# Side-chain choices for a minibinder against an AsnC-type protein

The target is an HTH asnC-type domain-containing protein, or possibly one domain of it: MPNKDLAARVGVAPSTALERVRRLREAGVLQGFHAEVAPSAVGIGLQAMVAVRLARHSRPQVEAIHAHLLSLPEVLCLYHVAGADDFLVHVGVRDSNHLRDFAMSALTSREEVAHIQTHLIFAFSRNPELPVYAQAGED

The starting design is a 69-residue helical minibinder: MKTARELLKEAKELRAELYGKFTEAQKRRFKNLYDLAEWFYNNGMMSEEQARSDALILMAQMEEAAARN

Modelled complex:
Amino acid sequence: MPNKDLAARVGVAPSTALERVRRLREAGVLQGFHAEVAPSAVGIGLQAMVAVRLARHSRPQVEAIHAHLLSLPEVLCLYHVAGADDFLVHVGVRDSNHLRDFAMSALTSREEVAHIQTHLIFAFSRNPELPVYAQAGED
Amino acid sequence: MKTARELLKEAKELRAELYGKFTEAQKRRFKNLYDLAEWFYNNGMMSEEQARSDALILMAQMEEAAARN
């Protein structure tokens, strides 16, 4: 989303908003802008969270499947997690056939994937604001 | 306590019972959710606990949809 669209949203002159946004991006505080799009408007009829366990955990294998998963258009979000599973993969698909085909072709067909467990998503809500916690001071 | 297979059977029967009260979008959604829960459960890709939960949630959503329409 261009900086001029941000200025329109907040009701300030574009040059003032551009200067503020530039400073935050230079500091690494703002990392991007994204619209929130209703999933149904782009043909996403079903969502699932797929927990993936790998057979092997070498760094090259983990990096390779991480890159593979992010290359897939069905993958909306990817979490590398601790515990029994290695990744939580948030997927959006058209319908049940699409999800089954995705699970087979992208996940279970791969030897490095030992197991998957699928959680159907009945509803999704996101908190748009990040919490701000106090930074630990240096002594 | 009912098994996931028993609850999935009940969900299938409820979907058939309420079918005429659903919108076309709801017919597609509830069919898709049922088919997925059954398929992933039958293939060992959904645990007993998760399949039981999904079947119960699906039935509640179908009853809510039918009551609102």

The site combines a target helix, carrying Ser96, Leu99, Arg100, Ala103 and Met104, with strand residues around Leu46 and from His115 to Leu120. Ile121 and Phe122 follow in a loop. The binder lays its second helix across this surface, pairs the backbone of the next loop with target Thr118, and brings its third helix against His119 and Phe122.

All structures and binding effects described here are computed, with no measurement behind them. Each variant is compared with the parent sequence, meaning the best design up to that point.

## The second helix and the target's helical face

W39F shrinks the binder tryptophan that rests against target Arg100 and Met104. The replacement is predicted to be harmless, but brings no gain and is not kept. Phe39 touches the same pair, and binder Met45 now reaches Met104, while binder Asn32 and Leu33 lose contact with target Asp95 and Leu46, respectively. A single ring seems sufficient in this setting.

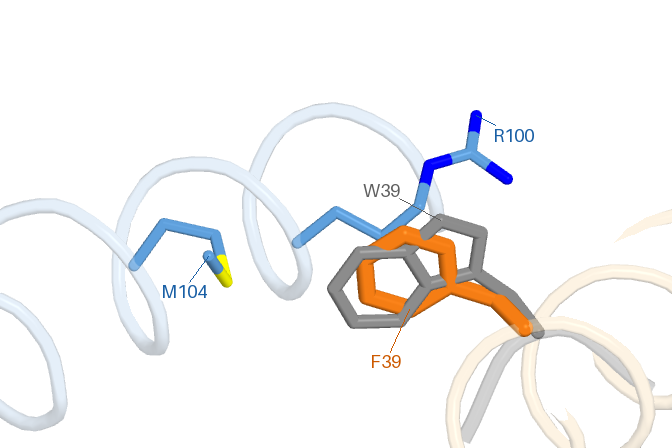
W39F beside target Arg100 and Met104, with the old side chain in gray, the new one in orange and target residues in blue. The close-ups each come from a single predicted structure, whose polar contacts are dashed; the text goes by what most predictions agree on, which may be fewer bonds.

The next variant combines F40I, G44A and L58E. Binder Phe40 sits on target Leu99, Ala103 and Thr118, whereas Gly44 only grazes His115 and Ile116, and Leu58 only grazes Phe122. The set is computed to be unfavorable, and the binder cannot be placed reliably. Losing the aromatic ring is a plausible cause, though the three effects cannot be separated.

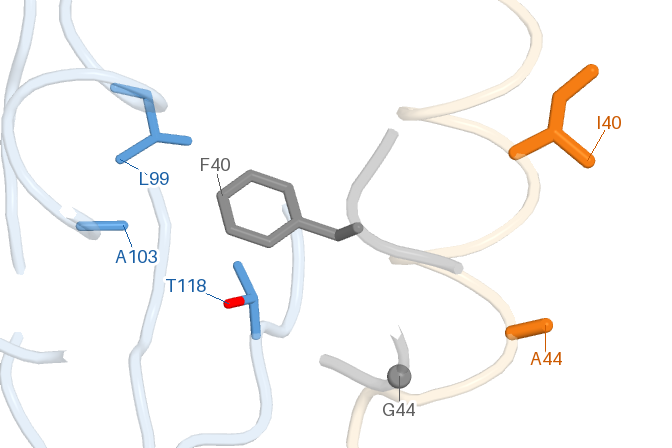
F40I and G44A, overlaid on the parent's pose, near target Leu99, Ala103 and Thr118.

N32M replaces a binder asparagine that touches target Leu46, Asp95 and Ser96 and hydrogen-bonds to that serine. The change is computed to be neutral, so the parent sequence stays. The variant's position on the target is uncertain, leaving it unclear what methionine does there.

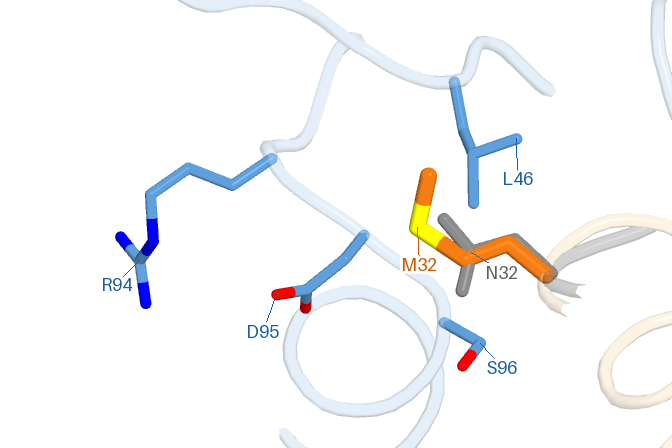
N32M, overlaid on the parent's pose, with target Leu46, Arg94, Asp95 and Ser96.

N32L puts leucine in that same spot beside target Ser96. This replacement is predicted to be harmful, again with no dependable binding geometry. Neither leucine nor methionine can make the asparagine's hydrogen bond, so the difference may lie in shape, with branched leucine harder to accommodate than flexible methionine.

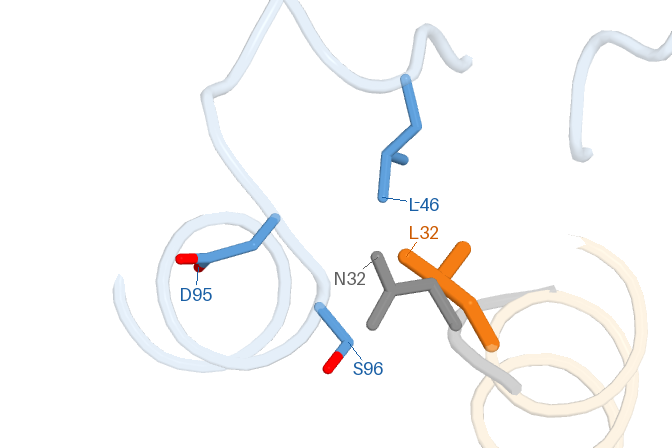
N32L next to target Leu46, Asp95 and Ser96.

L36F, F40W and L58H come together. Binder Leu36 lies against target Leu46, Ser96, Leu99 and Leu120, Phe40 covers the adjoining patch around Ala103, and Leu58 is at the fringe of Phe122. The combination is computed to be unfavorable and yields no trustworthy complex. Enlarging two neighboring side chains may overcrowd the interface, although the histidine could also contribute.

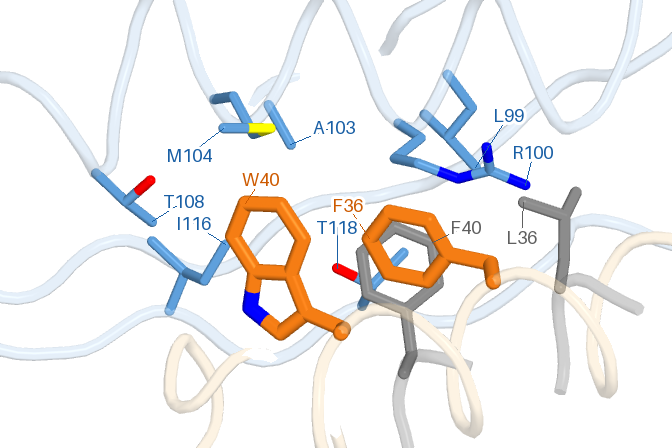
L36F and F40W among target residues including Leu99, Arg100, Ala103 and Thr118.

## Along the target strand to Phe122

M45Y alters the binder loop residue that contacts target Thr108 and Ile116 and shares a backbone hydrogen bond with Thr118. Tyrosine is predicted to be harmless, without an advantage, and is not adopted. It preserves all these interactions, though binder Leu33 loses touch with target Leu46. The tolerance may reflect the fact that backbone pairing needs no particular side chain.

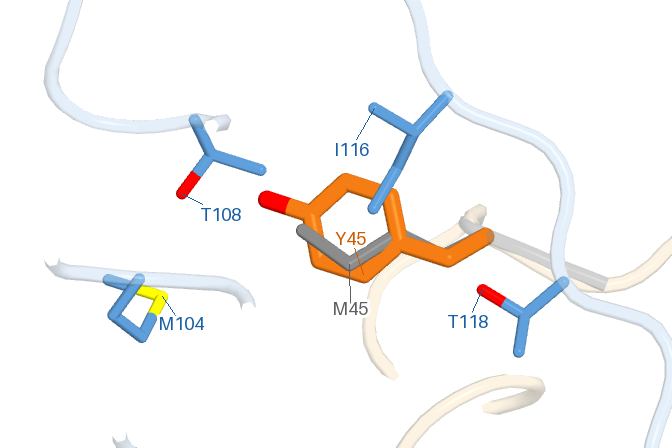
M45Y with target Met104, Thr108, Ile116 and Thr118.

In the third helix, D54L replaces a binder aspartate that leans on target Phe122. The result is computed to be unfavorable, with no clear docking arrangement. Leucine looks like a natural partner for a phenyl ring, but this position may prefer something smaller or more polar.

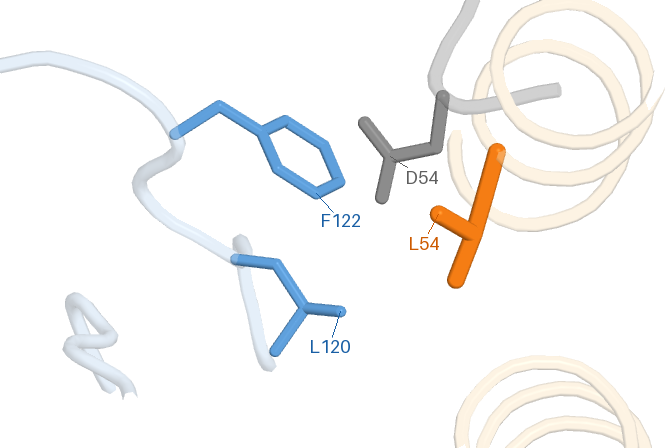
D54L near target Leu120 and Phe122.

L33Y changes a second-helix leucine that touches target Leu46 and Phe122. It is predicted to be helpful, and this variant becomes the parent sequence. Tyr33 retains both partners, extends to target Leu120 and Ile121, and hydrogen-bonds to the Ile121 backbone. The likely advantage is that the ring covers more hydrophobic surface while the hydroxyl satisfies a polar backbone group.

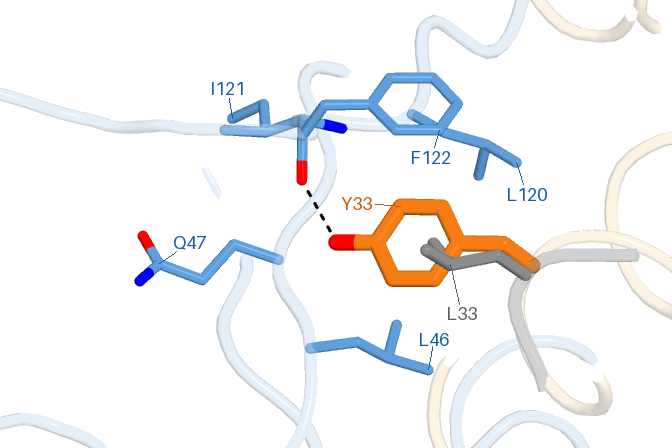
L33Y with target Leu46, Gln47, Leu120, Ile121 and Phe122.

## The flanks at Met104, His119 and Phe122

R5K, A37I and W39F are now made together. Binder Arg5 has no consistent target partner, Ala37 just brushes Leu120, and Trp39 rests on Arg100 and Met104. This variant is computed to be strongly unfavorable, and its placement is unresolved. A bulkier residue at position 37 could disturb packing, but the variant does not single out any one replacement.

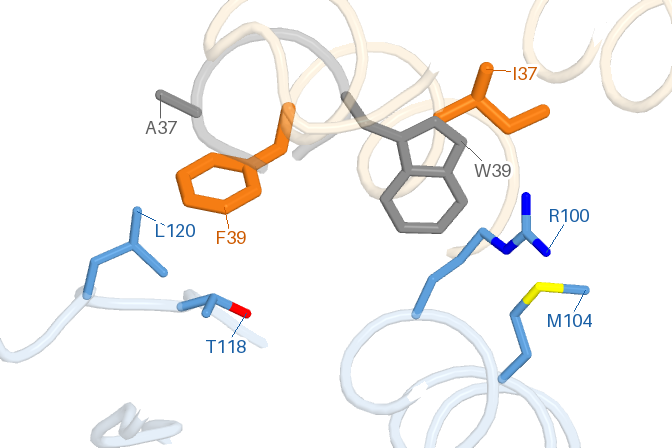
W39F and A37I with target Arg100, Met104, Thr118 and Leu120.

W39F alone, on the Tyr33 parent sequence, again takes the indole away from target Arg100 and Met104. Here it is predicted to be very harmful, with no reliable bound structure. The preceding loss therefore needs neither R5K nor A37I to explain it. Since W39F is neutral alongside Leu33, its effect appears to depend on position 33, in a way the contacts do not reveal.

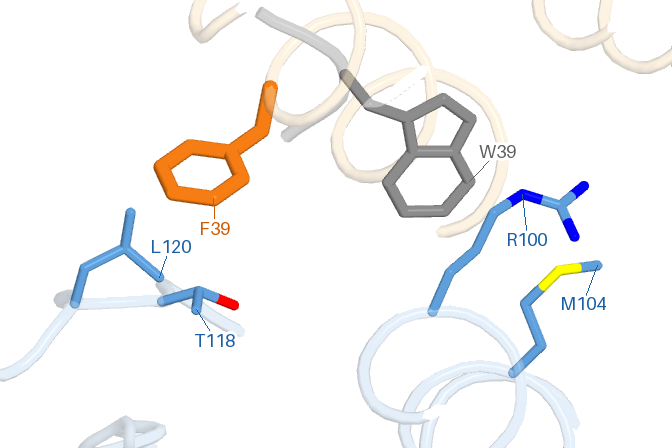
W39F with target Arg100, Met104, Thr118 and Leu120.

Q50I removes a binder glutamine that both lies against target His119 and hydrogen-bonds to it. The replacement is computed to be strongly unfavorable, and no well-defined complex emerges. This parent sequence may depend on that polar interaction to position its third helix.

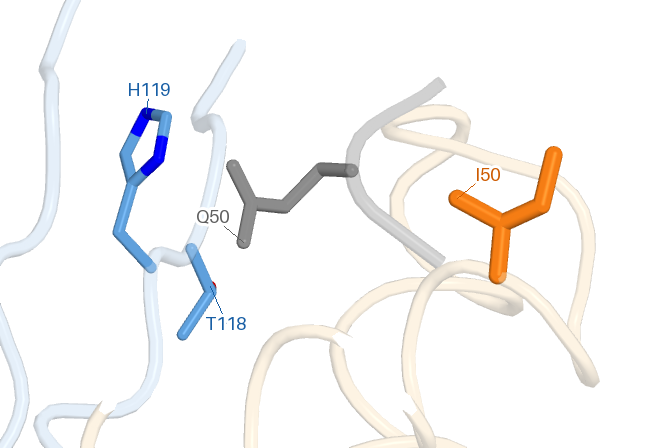
Q50I, overlaid on the parent's pose, beside target Thr118 and His119.

L58K puts a charge where the binder leucine makes only glancing contact with target Phe122. It is predicted to be very harmful, and the binding mode becomes uncertain. So slight a contact does not explain the loss; perhaps leucine supports the binder's own fold.

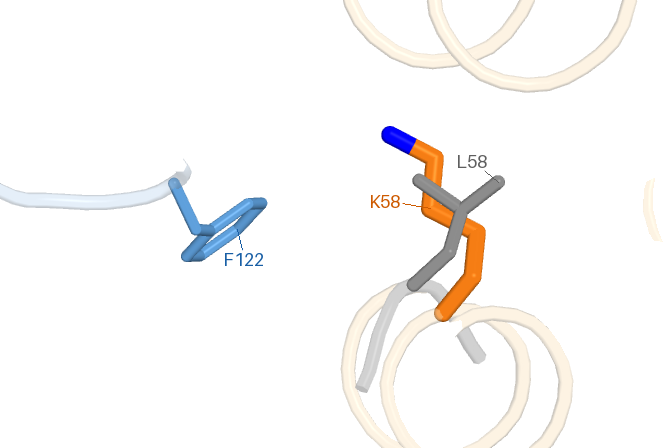
L58K beside target Phe122.

Another variant joins N42E, Q50I and D54S. Binder Asn42 has no lasting target contact, Gln50 bonds to His119, and Asp54 touches Phe122. Together they are computed to be strongly favorable, and all three enter the parent sequence. Ile50 lies against target Gln117 and His119, Ser54 stays on Phe122, and Glu42 still has no steady partner. Binder Asn32 also gains a hydrogen bond to the target Ser96 backbone.

Because Q50I alone is predicted to be so damaging, one or both companions must change its effect. A small, uncharged serine might let the third helix settle so that isoleucine fits, but no variant isolates that idea.

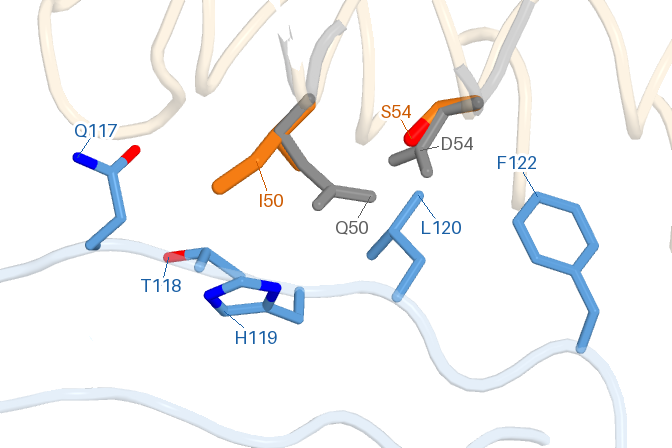
Q50I and D54S along target Gln117, Thr118, His119, Leu120 and Phe122.

W39F is applied to this new parent sequence, where the tryptophan still contacts target Arg100 and Met104. It is predicted to be harmless but no better, so Trp39 remains. Phe39 touches only Arg100, while binder Met45 picks up Met104. That same Met45 contact appears in both neutral W39F variants and may compensate for the smaller ring.

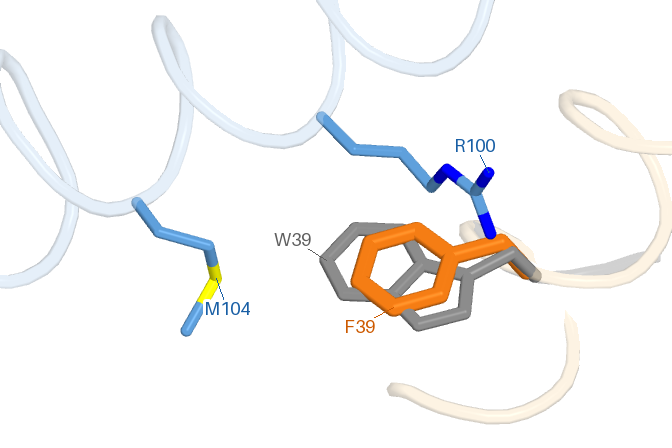
W39F against target Arg100 and Met104.

## The central patch and its borders

R29F, W39K and M45K change three contacting residues at once. Binder Arg29 hydrogen-bonds to the target Phe122 backbone, Trp39 covers Arg100 and Met104, and Met45 meets Thr108 and Ile116 while its backbone bonds to Thr118. The variant is computed to be strongly unfavorable and has no convincing placement. Phenylalanine cannot supply the arginine's hydrogen bond, and the lysines put charge on largely nonpolar contacts, one beside target Arg100. Any of these could matter.

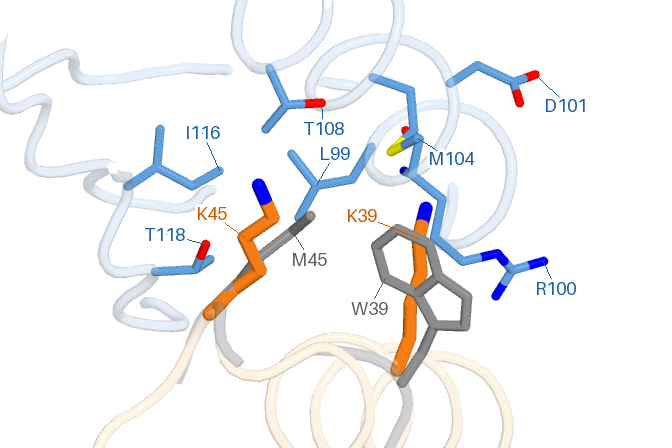
M45K and W39K, overlaid on the parent's pose, near target Arg100, Met104, Thr108 and Ile116.

L36A trims the binder leucine that contacts target Leu46, Ser96, Leu99 and Leu120. The replacement is predicted to be helpful and is carried forward. Ala36 touches only Leu46 and Leu120, and binder Asn32 gives up its Leu46 contact and its hydrogen bonds to Ser96. In exchange, binder Tyr33 bonds to the target Gln47 backbone, Phe40 reaches Arg100, and Met46 reaches Thr118. A smaller side chain probably lets its neighbors seat more closely.

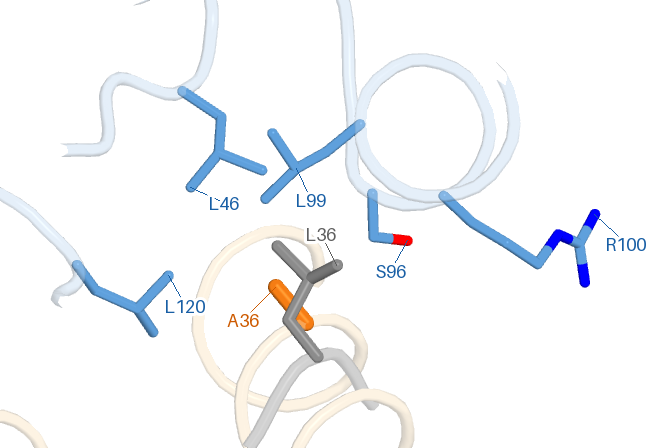
L36A with target Leu46, Ser96, Leu99, Arg100 and Leu120.

A36E then swaps that alanine, resting on target Leu46 and Leu120, for glutamate. This is computed to be strongly unfavorable, so alanine stays. Glu36 keeps both contacts and adds target Ser96, Leu99 and Arg100, with a hydrogen bond to the serine and a salt bridge to the arginine. However, binder Phe40 loses Arg100 and Met46 loses Thr118. Burying a carboxylate among leucines and displacing the neighbors likely costs more than the new bonds return.

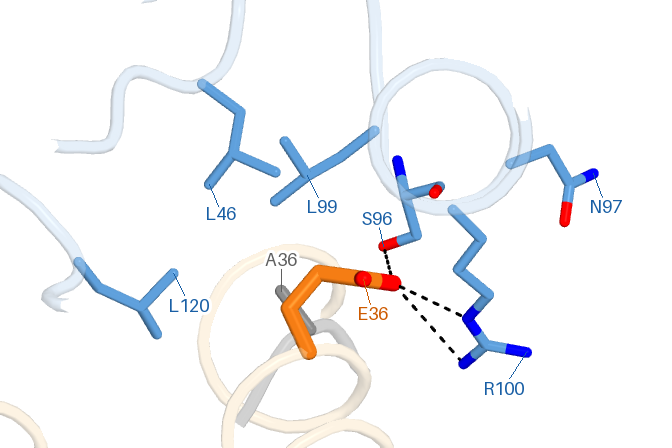
A36E with target Leu46, Ser96, Leu99, Arg100 and Leu120.

## The interface as a whole

The best design carries L33Y, L36A, N42E, Q50I and D54S: MKTARELLKEAKELRAELYGKFTEAQKRRFKNYYDAAEWFYENGMMSEEIARSSALILMAQMEEAAARN

Relative to the start, these replacements are computed to be strongly favorable, and the interface is predicted with confidence.

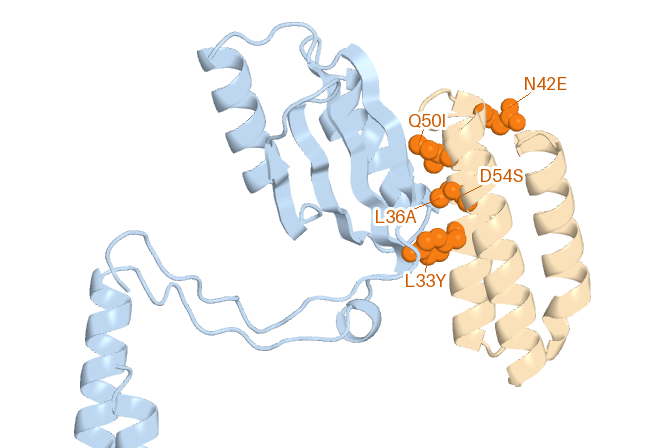
The final complex, with the target in pale blue, the binder in pale orange and side chains that differ from the start as orange spheres.

The predictions favor a second helix with aromatic side chains around a small central residue. Binder Tyr33 covers target Leu46 and Leu120 through Phe122 while bonding to backbone groups, Ala36 leaves room, and Phe40 occupies the patch around Leu99 and Ala103. Tryptophan is the safer choice at binder position 39, since phenylalanine is tolerated in only some backgrounds. At the borders, the modelled interface retains binder Arg29's bond to the Phe122 backbone and the pairing of position 45, as methionine or tyrosine, with target Thr118. On the third helix, Ile50 and Ser54 are favored as a package with the second helix's Glu42, while Ile57, Leu58 and Gln61 help surround target Phe122.

The predictions argue against glutamate at binder position 36, lysine at 58, leucine at 32 or 54, and Q50I on its own. They also favor judging each replacement in its current sequence, because the same side chain can fare very differently once other positions change.